The surface this binder covers is a stretch of exposed strands, with a loop and part of a helix alongside. It has a hydrophobic middle and charged side chains around the rim. It belongs to an ACT domain-containing protein from Planctomycetota, and the sequence may represent just one domain of that protein. The binder is a nanobody of 119 residues, numbered sequentially rather than by an antibody scheme. Every structure and change in binding here is computed, and none is measured.

Target sequence: MRIVKQLAVFLENQPGALLRVTEDLAKNSINILALAVSDTVDHAVVRLVVDEPKKATHLLGEAGVLVVENDLVEVNVANDPGQLTRICKTLETIGSNIEYAYGSAPKDGNSLIYLRIKDAESVLEKLKNEDF

Starting nanobody: QVQLQESGGGLVQAGGSLRLSCAASGSSGSFEIMGWYRQAPGKLRELVAAIHLDGSTNYADSVKGRFTISRDNAKNTVYLQMNSLKAEDTAVYYCNAVGEINGQEYLYWGQGTQVTVSS

The two are predicted to dock like this:
Amino acid sequence: MRIVKQLAVFLENQPGALLRVTEDLAKNSINILALAVSDTVDHAVVRLVVDEPKKATHLLGEAGVLVVENDLVEVNVANDPGQLTRICKTLETIGSNIEYAYGSAPKDGNSLIYLRIKDAESVLEKLKNEDF
Amino acid sequence: QVQLQESGGGLVQAGGSLRLSCAASGSSGSFEIMGWYRQAPGKLRELVAAIHLDGSTNYADSVKGRFTISRDNAKNTVYLQMNSLKAEDTAVYYCNAVGEINGQEYLYWGQGTQVTVSS
Repeated sequence: MRIVKQLAVFLENQPGALLRVTEDLAKNSINILALAVSDTVDHAVVRLVVDEPKKATHLLGEAGVLVVENDLVEVNVANDPGQLTRICKTLETIGSNIEYAYGSAPKDGNSLIYLRIKDAESVLEKLKNEDF
Repeated sequence: QVQLQESGGGLVQAGGSLRLSCAASGSSGSFEIMGWYRQAPGKLRELVAAIHLDGSTNYADSVKGRFTISRDNAKNTVYLQMNSLKAEDTAVYYCNAVGEINGQEYLYWGQGTQVTVSS
């Protein structure tokens, strides 16, 4: 369990906007580890977890794309029933609110779950005291 | 509720300088990014410069070495110092800011200020 960076990318609602971002990342050998899309009235917000967040932020900024970096809690969850429930129960017990969450595809019987929570470092310390 | 107010635009001779300011009001917190875009007639709006809360900056290639972005976090104000101005810098300049409320990112725009560079 660790803190990772999310890139929140602001795209205008125009054809090809997401394609250009993904092409630029691929040309620079930056892997997208997880992705979620939120739609707003005027813009789309694409949430990315990438393997080189500082490089990606710089690259996209040079291309004129607004990027915000946020902290996420990355949790490795065994792909067994009830594992995500245990995490959610622990967060409820410590009084933490999940603002949003998304995951990656399962690999080797595990999934990576990314949690947006207030005071992520404090919450991470409390979660490390639990048996996962 | 958040309002961005640009100032400092105007008419300037080529080779001259201008300083743009943009003050944000109606926010209870700091903005992750503040920045400047510009739009010339018949063109798409383009990034000029952006500055992050940690002080890191991005510049369009066309303005590197001539323009300097800075921010005052206590005043929620962003500045653009524009030196060695050229005719191609003529545009409406828009301030923008990105803030976060309850994990959601919001993008705010100012009304714009005209910058005109005469030859």

The nanobody uses both its framework and its variable loops, the CDRs. Framework residues Tyr37 and Leu47 meet the target loop containing Gly64 and Leu66, while the binder's Lys64 forms a salt bridge with Glu62 on the target helix. CDR1 lies over the target's Leu66 and Val68, and CDR3 reaches its Phe10, Arg47, Glu99 and Arg116. Each round mutates the current lead, initially this starting design, and is compared with it. Mutations always refer to the binder.

Round 1 makes I33Y/E100I. Ile33 in CDR1 rests on the target's Leu66 and Val68, while Glu100 in CDR3 pairs with the target's Arg116 but sits near its like-charged Glu99. Predicted affinity is about the same, so the lead stays. Tyr33 keeps the hydrophobic contacts, adds the target's Val67, and hydrogen bonds to the backbone of Val67 and Glu69. Ile100 only grazes the target, and the binder's Glu32 loses its contact with Val68. The gains may simply offset the losses.

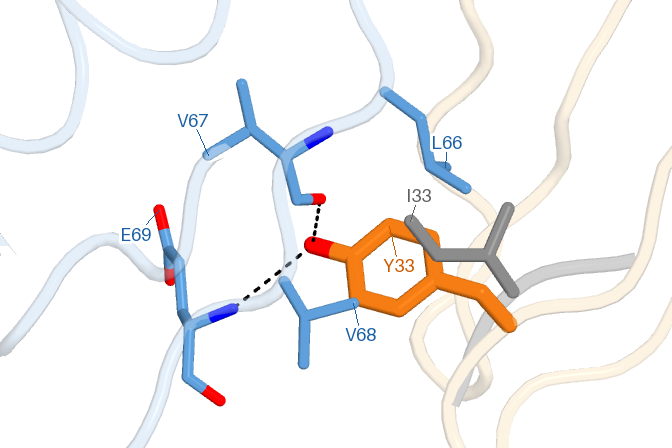
I33Y beside target Leu66, Val67, Val68 and Glu69, with the old side chain gray, the new one orange and the target's residues blue. These views use one predicted model apiece and draw its polar contacts as dashes; only those that persist from model to model count as bonds in the text.

Round 2 tries E32V/N58T. Glu32 lies against the target's Val68, and Asn58 in CDR2 against Gly61 in the target helix. The predicted effect is neutral, and neither mutation is kept. Val32 hardly reaches Val68, Thr58 has no consistent partner, and the binder's Leu107 leaves the target's His43. These contacts seem to contribute little in the starting pose.

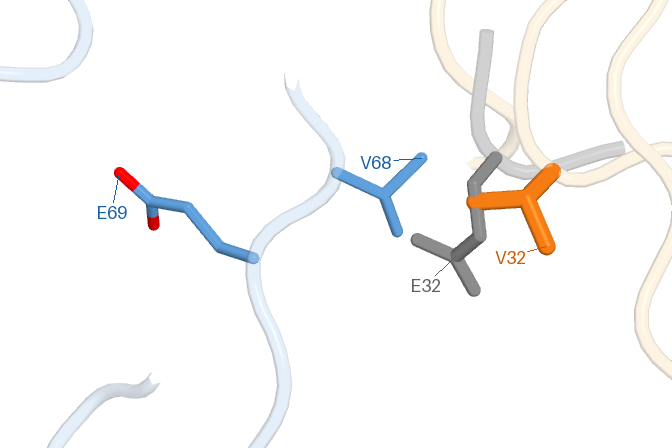
E32V with target Val68 and Glu69.

In round 3 the mutations are V98Y/E105K, both in CDR3. Val98 touches the target's Phe10, as does Glu105, which also forms a salt bridge with the target's Arg47. Predicted affinity is lower. The model cannot place this variant reliably, so there are no new contacts to read and any explanation is tentative. Tyrosine may be too large beside Phe10, and lysine would bring a positive charge toward Arg47.

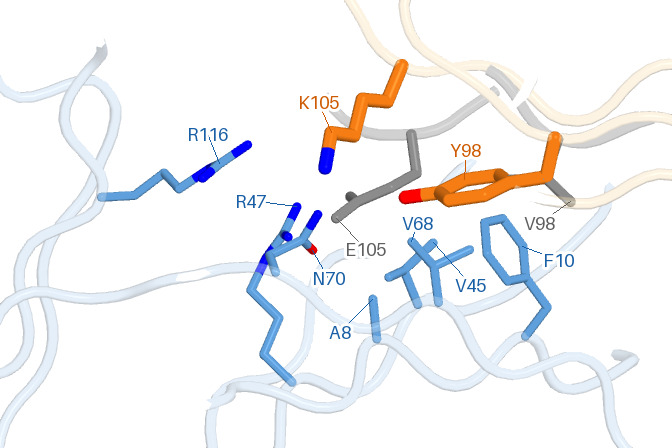
E105K and V98Y, laid onto the earlier design's pose, near target Phe10, Arg47, Val68 and Arg116.

Round 4 combines I33V/V98F, changing the residue over the target's Leu66 and Val68 and the one against its Phe10. The predicted effect is negative, again without a dependable structure. Valine offers less surface at position 33, while a rigid ring at 98 could crowd the hydrophobic patch. Either could be responsible.

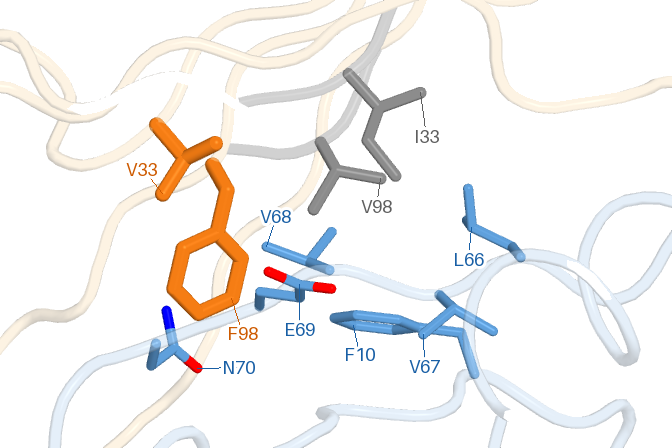
V98F and I33V with target Phe10, Leu66, Val67 and Val68.

Round 5 introduces N96Q/G103T. Asn96 brushes the target's Leu66, and Gly103 hydrogen bonds through its backbone to the target's Glu99. The pair has lower predicted affinity and an uncertain placement. Glycine allows backbone shapes that a branched residue such as threonine resists, so the CDR3 turn may be disturbed, though the longer Gln96 cannot be excluded.

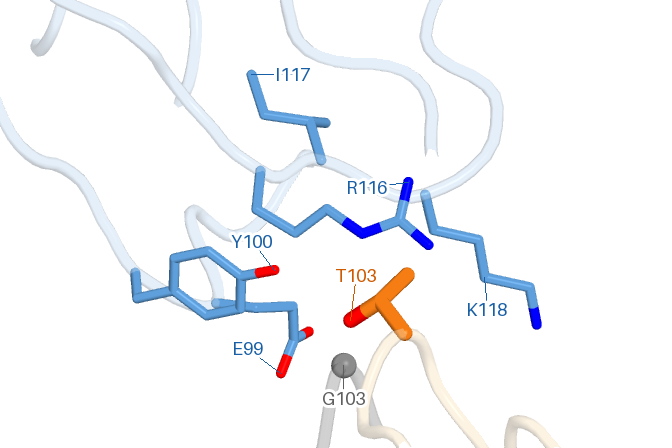
G103T near target Glu99, Tyr100 and Arg116.

Round 6 tests H52L/E105I. His52 in CDR2 makes only glancing contact with the target's Val67, while Glu105 meets its Phe10 and Arg47. Here the predicted effect is negative, and no convincing complex emerges. Both mutations replace polar side chains with hydrophobic ones, which may suit partly exposed positions poorly. Isoleucine also cannot pair with Arg47, but whether that matters is unresolved.

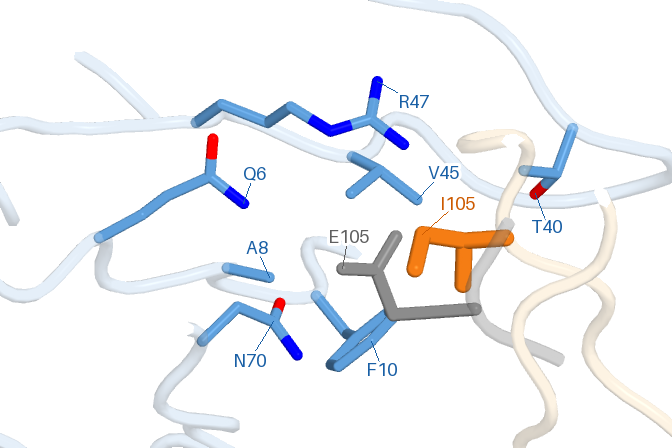
E105I among target Ala8, Phe10, Val45 and Arg47.

Round 7 brings I33D/H52F, replacing the isoleucine over the target's Leu66 and Val68 and the histidine at the edge of its Val67. Predicted affinity comes out lower, with the binding geometry unresolved. Aspartate is a plausible culprit, since covering a charge with hydrophobic residues strips away its water without supplying a partner. The share due to Phe52 is unknown.

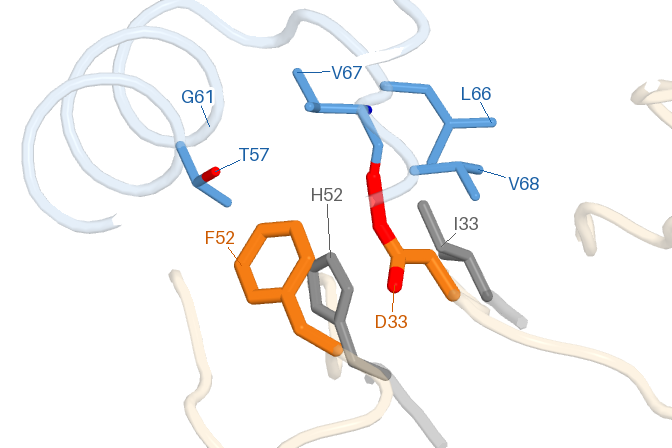
I33D and H52F with target Gly61, Leu66, Val67 and Val68.

Round 8 makes N58S/N96L. The two asparagines touch the target's Gly61 and, faintly, its Leu66, respectively. Predicted affinity is essentially unchanged, and the starting design remains the current lead. Ser58 still meets Gly61, and Leu96 still only skims Leu66. A hydrophobic replacement apparently earns little when it adds no close contact.

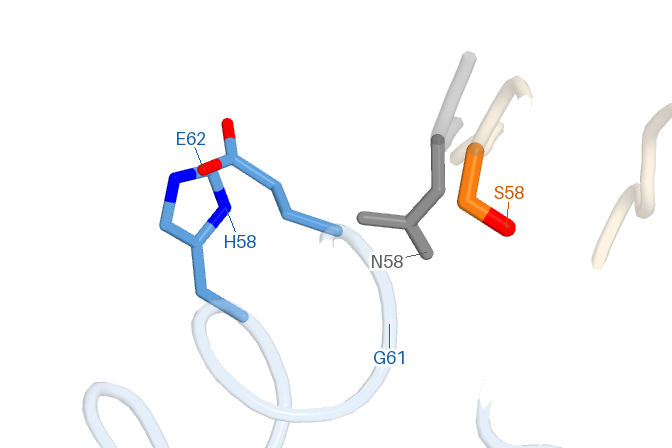
N58S beside target His58, Gly61 and Glu62.

Round 9 pairs N96D/E100W. Asn96 is at the fringe of the target's Leu66, and Glu100 lies near its Glu99 and Arg116. The predicted effect is negative, and the modelled arrangement is too uncertain to interpret. Asp96 could put a charge near hydrophobic surface, while Trp100 gives up a salt bridge and needs much more room. Round 1 tolerates losing that bridge, so its loss may not be the whole story.

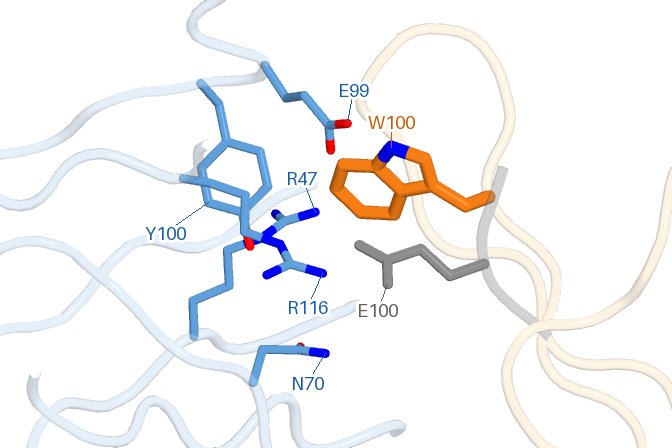
E100W near target Arg47, Glu99, Tyr100 and Arg116.

For round 10 the mutations are I33L/L107W. Ile33 covers the target's Leu66 and Val68, and Leu107 in CDR3 leans on its His43. Predicted affinity is lower, with no trustworthy fit. Leucine matches isoleucine in size, whereas tryptophan adds considerable bulk, so crowding at 107 is a reasonable but unproven explanation.

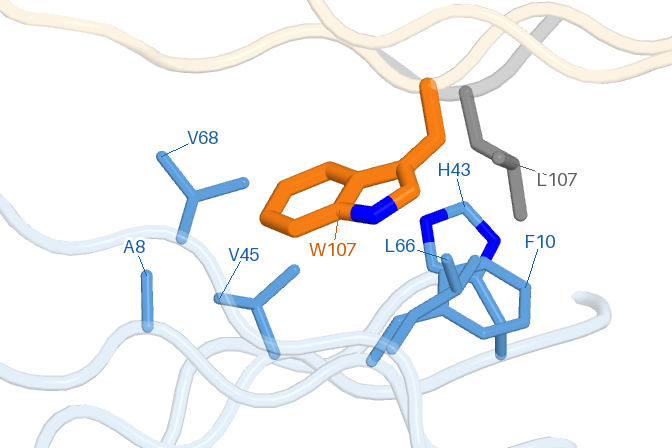
L107W with target Phe10, His43, Val45 and Leu66.

Round 11 applies E100G/L107I, changing the binder's partners for the target's Arg116 and His43. This gives a negative predicted effect and no settled binding mode. Glycine removes the charged side chain and may loosen CDR3, while isoleucine branches closer to the backbone than leucine and may fit differently.

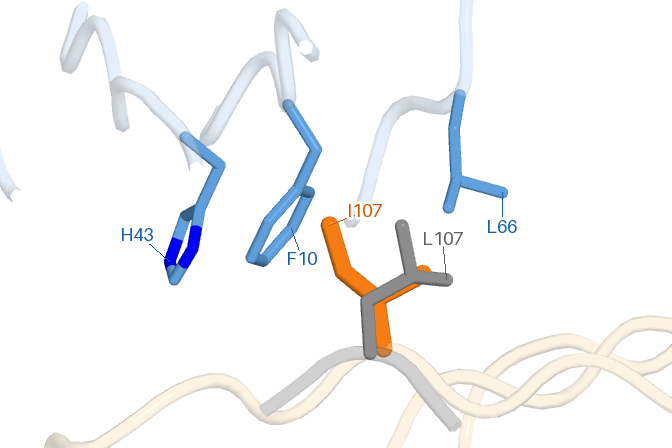
L107I near target Phe10, His43 and Leu66.

Round 12 tries E32K/V98F, at residues that touch the target's Val68 and Phe10, respectively. Once more predicted affinity is lower and the complex is poorly defined. An aromatic residue at 98 has now accompanied a loss with three different companion mutations. That strengthens the suspicion of limited space, although the charge reversal at 32 may contribute.

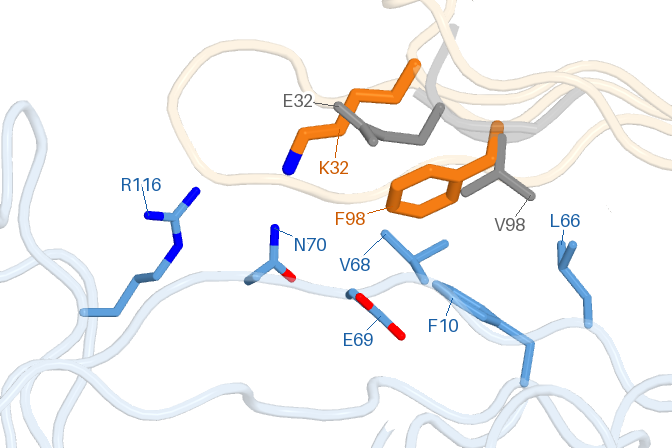
V98F and E32K with target Phe10, Leu66, Val68 and Arg116.

Round 13 makes I33L/E105N. Ile33 contacts the target's Leu66 and Val68, and Glu105 its Phe10 and Arg47. Predicted affinity is much higher, and this variant becomes the current lead. Leu33 retains only Val68, and Asn105 keeps Phe10 but gives up the salt bridge. The gains appear elsewhere: the binder's Asp54 pairs with the target's Lys54, and its Asn58 now touches and hydrogen bonds to the target's Glu62. The binder's Glu100 is also no longer close to the target's Glu99.

The local contacts do not explain the gain, which may come from the whole nanobody settling differently. Neither mutation can take sole credit, but Leu33 is evidently acceptable here, which points further toward Trp107 as the trouble in round 10.

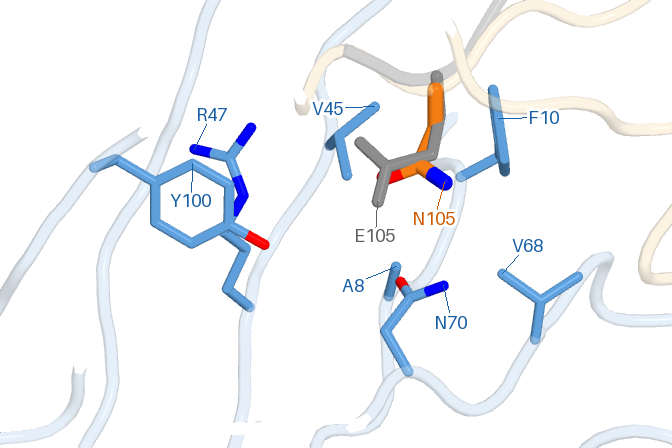
E105N among target Ala8, Phe10, Val45 and Arg47.

Round 14 adds E100Q/N105S to this lead. Glu100 holds the salt bridge to the target's Arg116, and Asn105 rests against its Phe10. The predicted effect is strongly negative, so both are discarded. Gln100 keeps a hydrogen bond to Arg116, Ser105 still touches Phe10, and the binder's Gln104 picks up the target's Tyr100. However, the binder's Asp54 loses Lys54, and its Asn58 no longer lies snugly against Glu62. Weaker charge pairing and a partial reversal of the previous shift could together account for the loss.

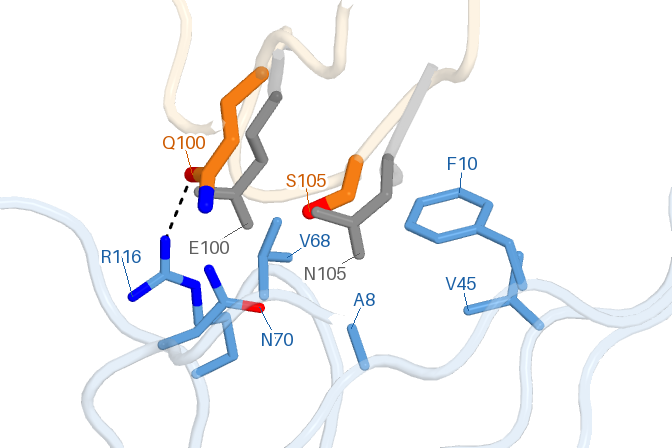
N105S and E100Q with target Phe10, Val45, Asn70 and Arg116.

Round 15 tests V98I/Q104Y. In the current lead, Val98 touches the target's Phe10 and Val68, while Gln104 has only fleeting contact with its Ser38 and Arg47. Predicted affinity is higher, and both mutations are carried forward. Ile98 extends to the target's Leu66 as well, suggesting that one extra carbon fits where a ring may not. Tyr104 lies against the target's Glu99 and Tyr100 and hydrogen bonds to the Glu99 backbone, using both its ring surface and its polarity. The binder's Asp61 is also no longer near the target's like-charged Glu62. Either mutation, or both, could drive the gain.

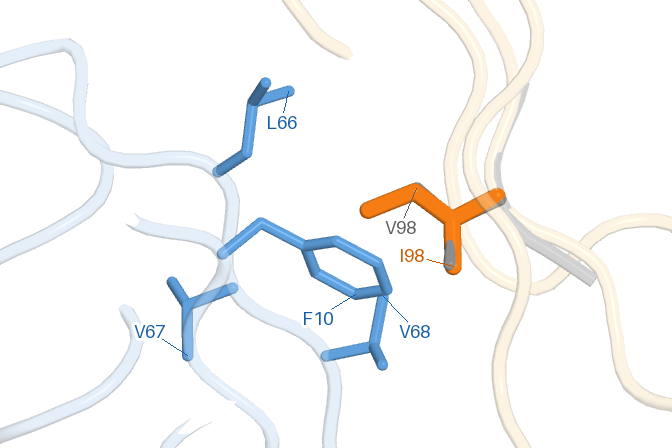
V98I beside target Phe10, Leu66, Val67 and Val68.

Round 16 introduces L33Y/Y106L. Leu33 sits on the target's Val68, and Tyr106 just grazes its Phe10. Predicted affinity is far lower, no reliable complex is found, and the lead is unchanged. Tyr33 is tolerated in round 1, so it may fit the newer arrangement less well, or Tyr106 may support the shape of CDR3 despite its slight target contact.

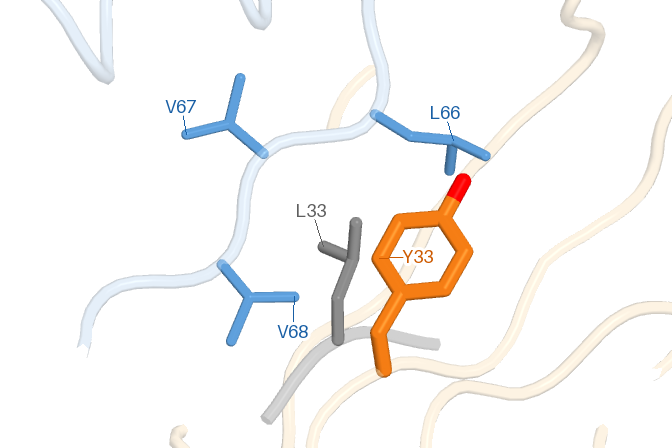
L33Y with target Leu66, Val67 and Val68.

The best design overall is the round 15 variant, carrying I33L/V98I/Q104Y/E105N. Its predicted affinity is much higher than that of the start, and its interface is modelled with confidence.

Final nanobody: QVQLQESGGGLVQAGGSLRLSCAASGSSGSFELMGWYRQAPGKLRELVAAIHLDGSTNYADSVKGRFTISRDNAKNTVYLQMNSLKAEDTAVYYCNAIGEINGYNYLYWGQGTQVTVSS

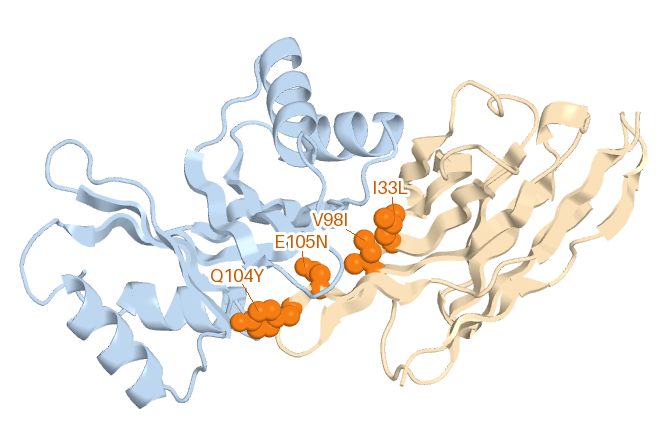
The whole final complex, with the target pale blue, the binder pale orange and the side chains that differ from the start as orange spheres.

The predictions favor covering the target's Phe10, Leu66 and Val68 with medium-sized aliphatic side chains, here the binder's Leu33, Ile98 and Leu107, with neutral Asn105 beside Phe10. The favored place for an added aromatic ring is binder position 104, against the target's Glu99 and Tyr100. At the rim they favor complementary charges and hydrogen bonds: binder Glu100 with target Arg116, and binder Asn58, Lys64 and the Tyr59 backbone with target Glu62. Framework Tyr37 and Leu47 hold the loop at the target's Gly64 in both the starting and final models, though neither is varied.

The predictions discourage large rings at binder positions 98 and 107, a charge at 33, lysine or isoleucine at 105, and replacing Glu100, Gly103 or Tyr106 in the final design. Because every mutation is tested in a pair, these cautions are inferences, and the best supported is to keep position 98 aliphatic.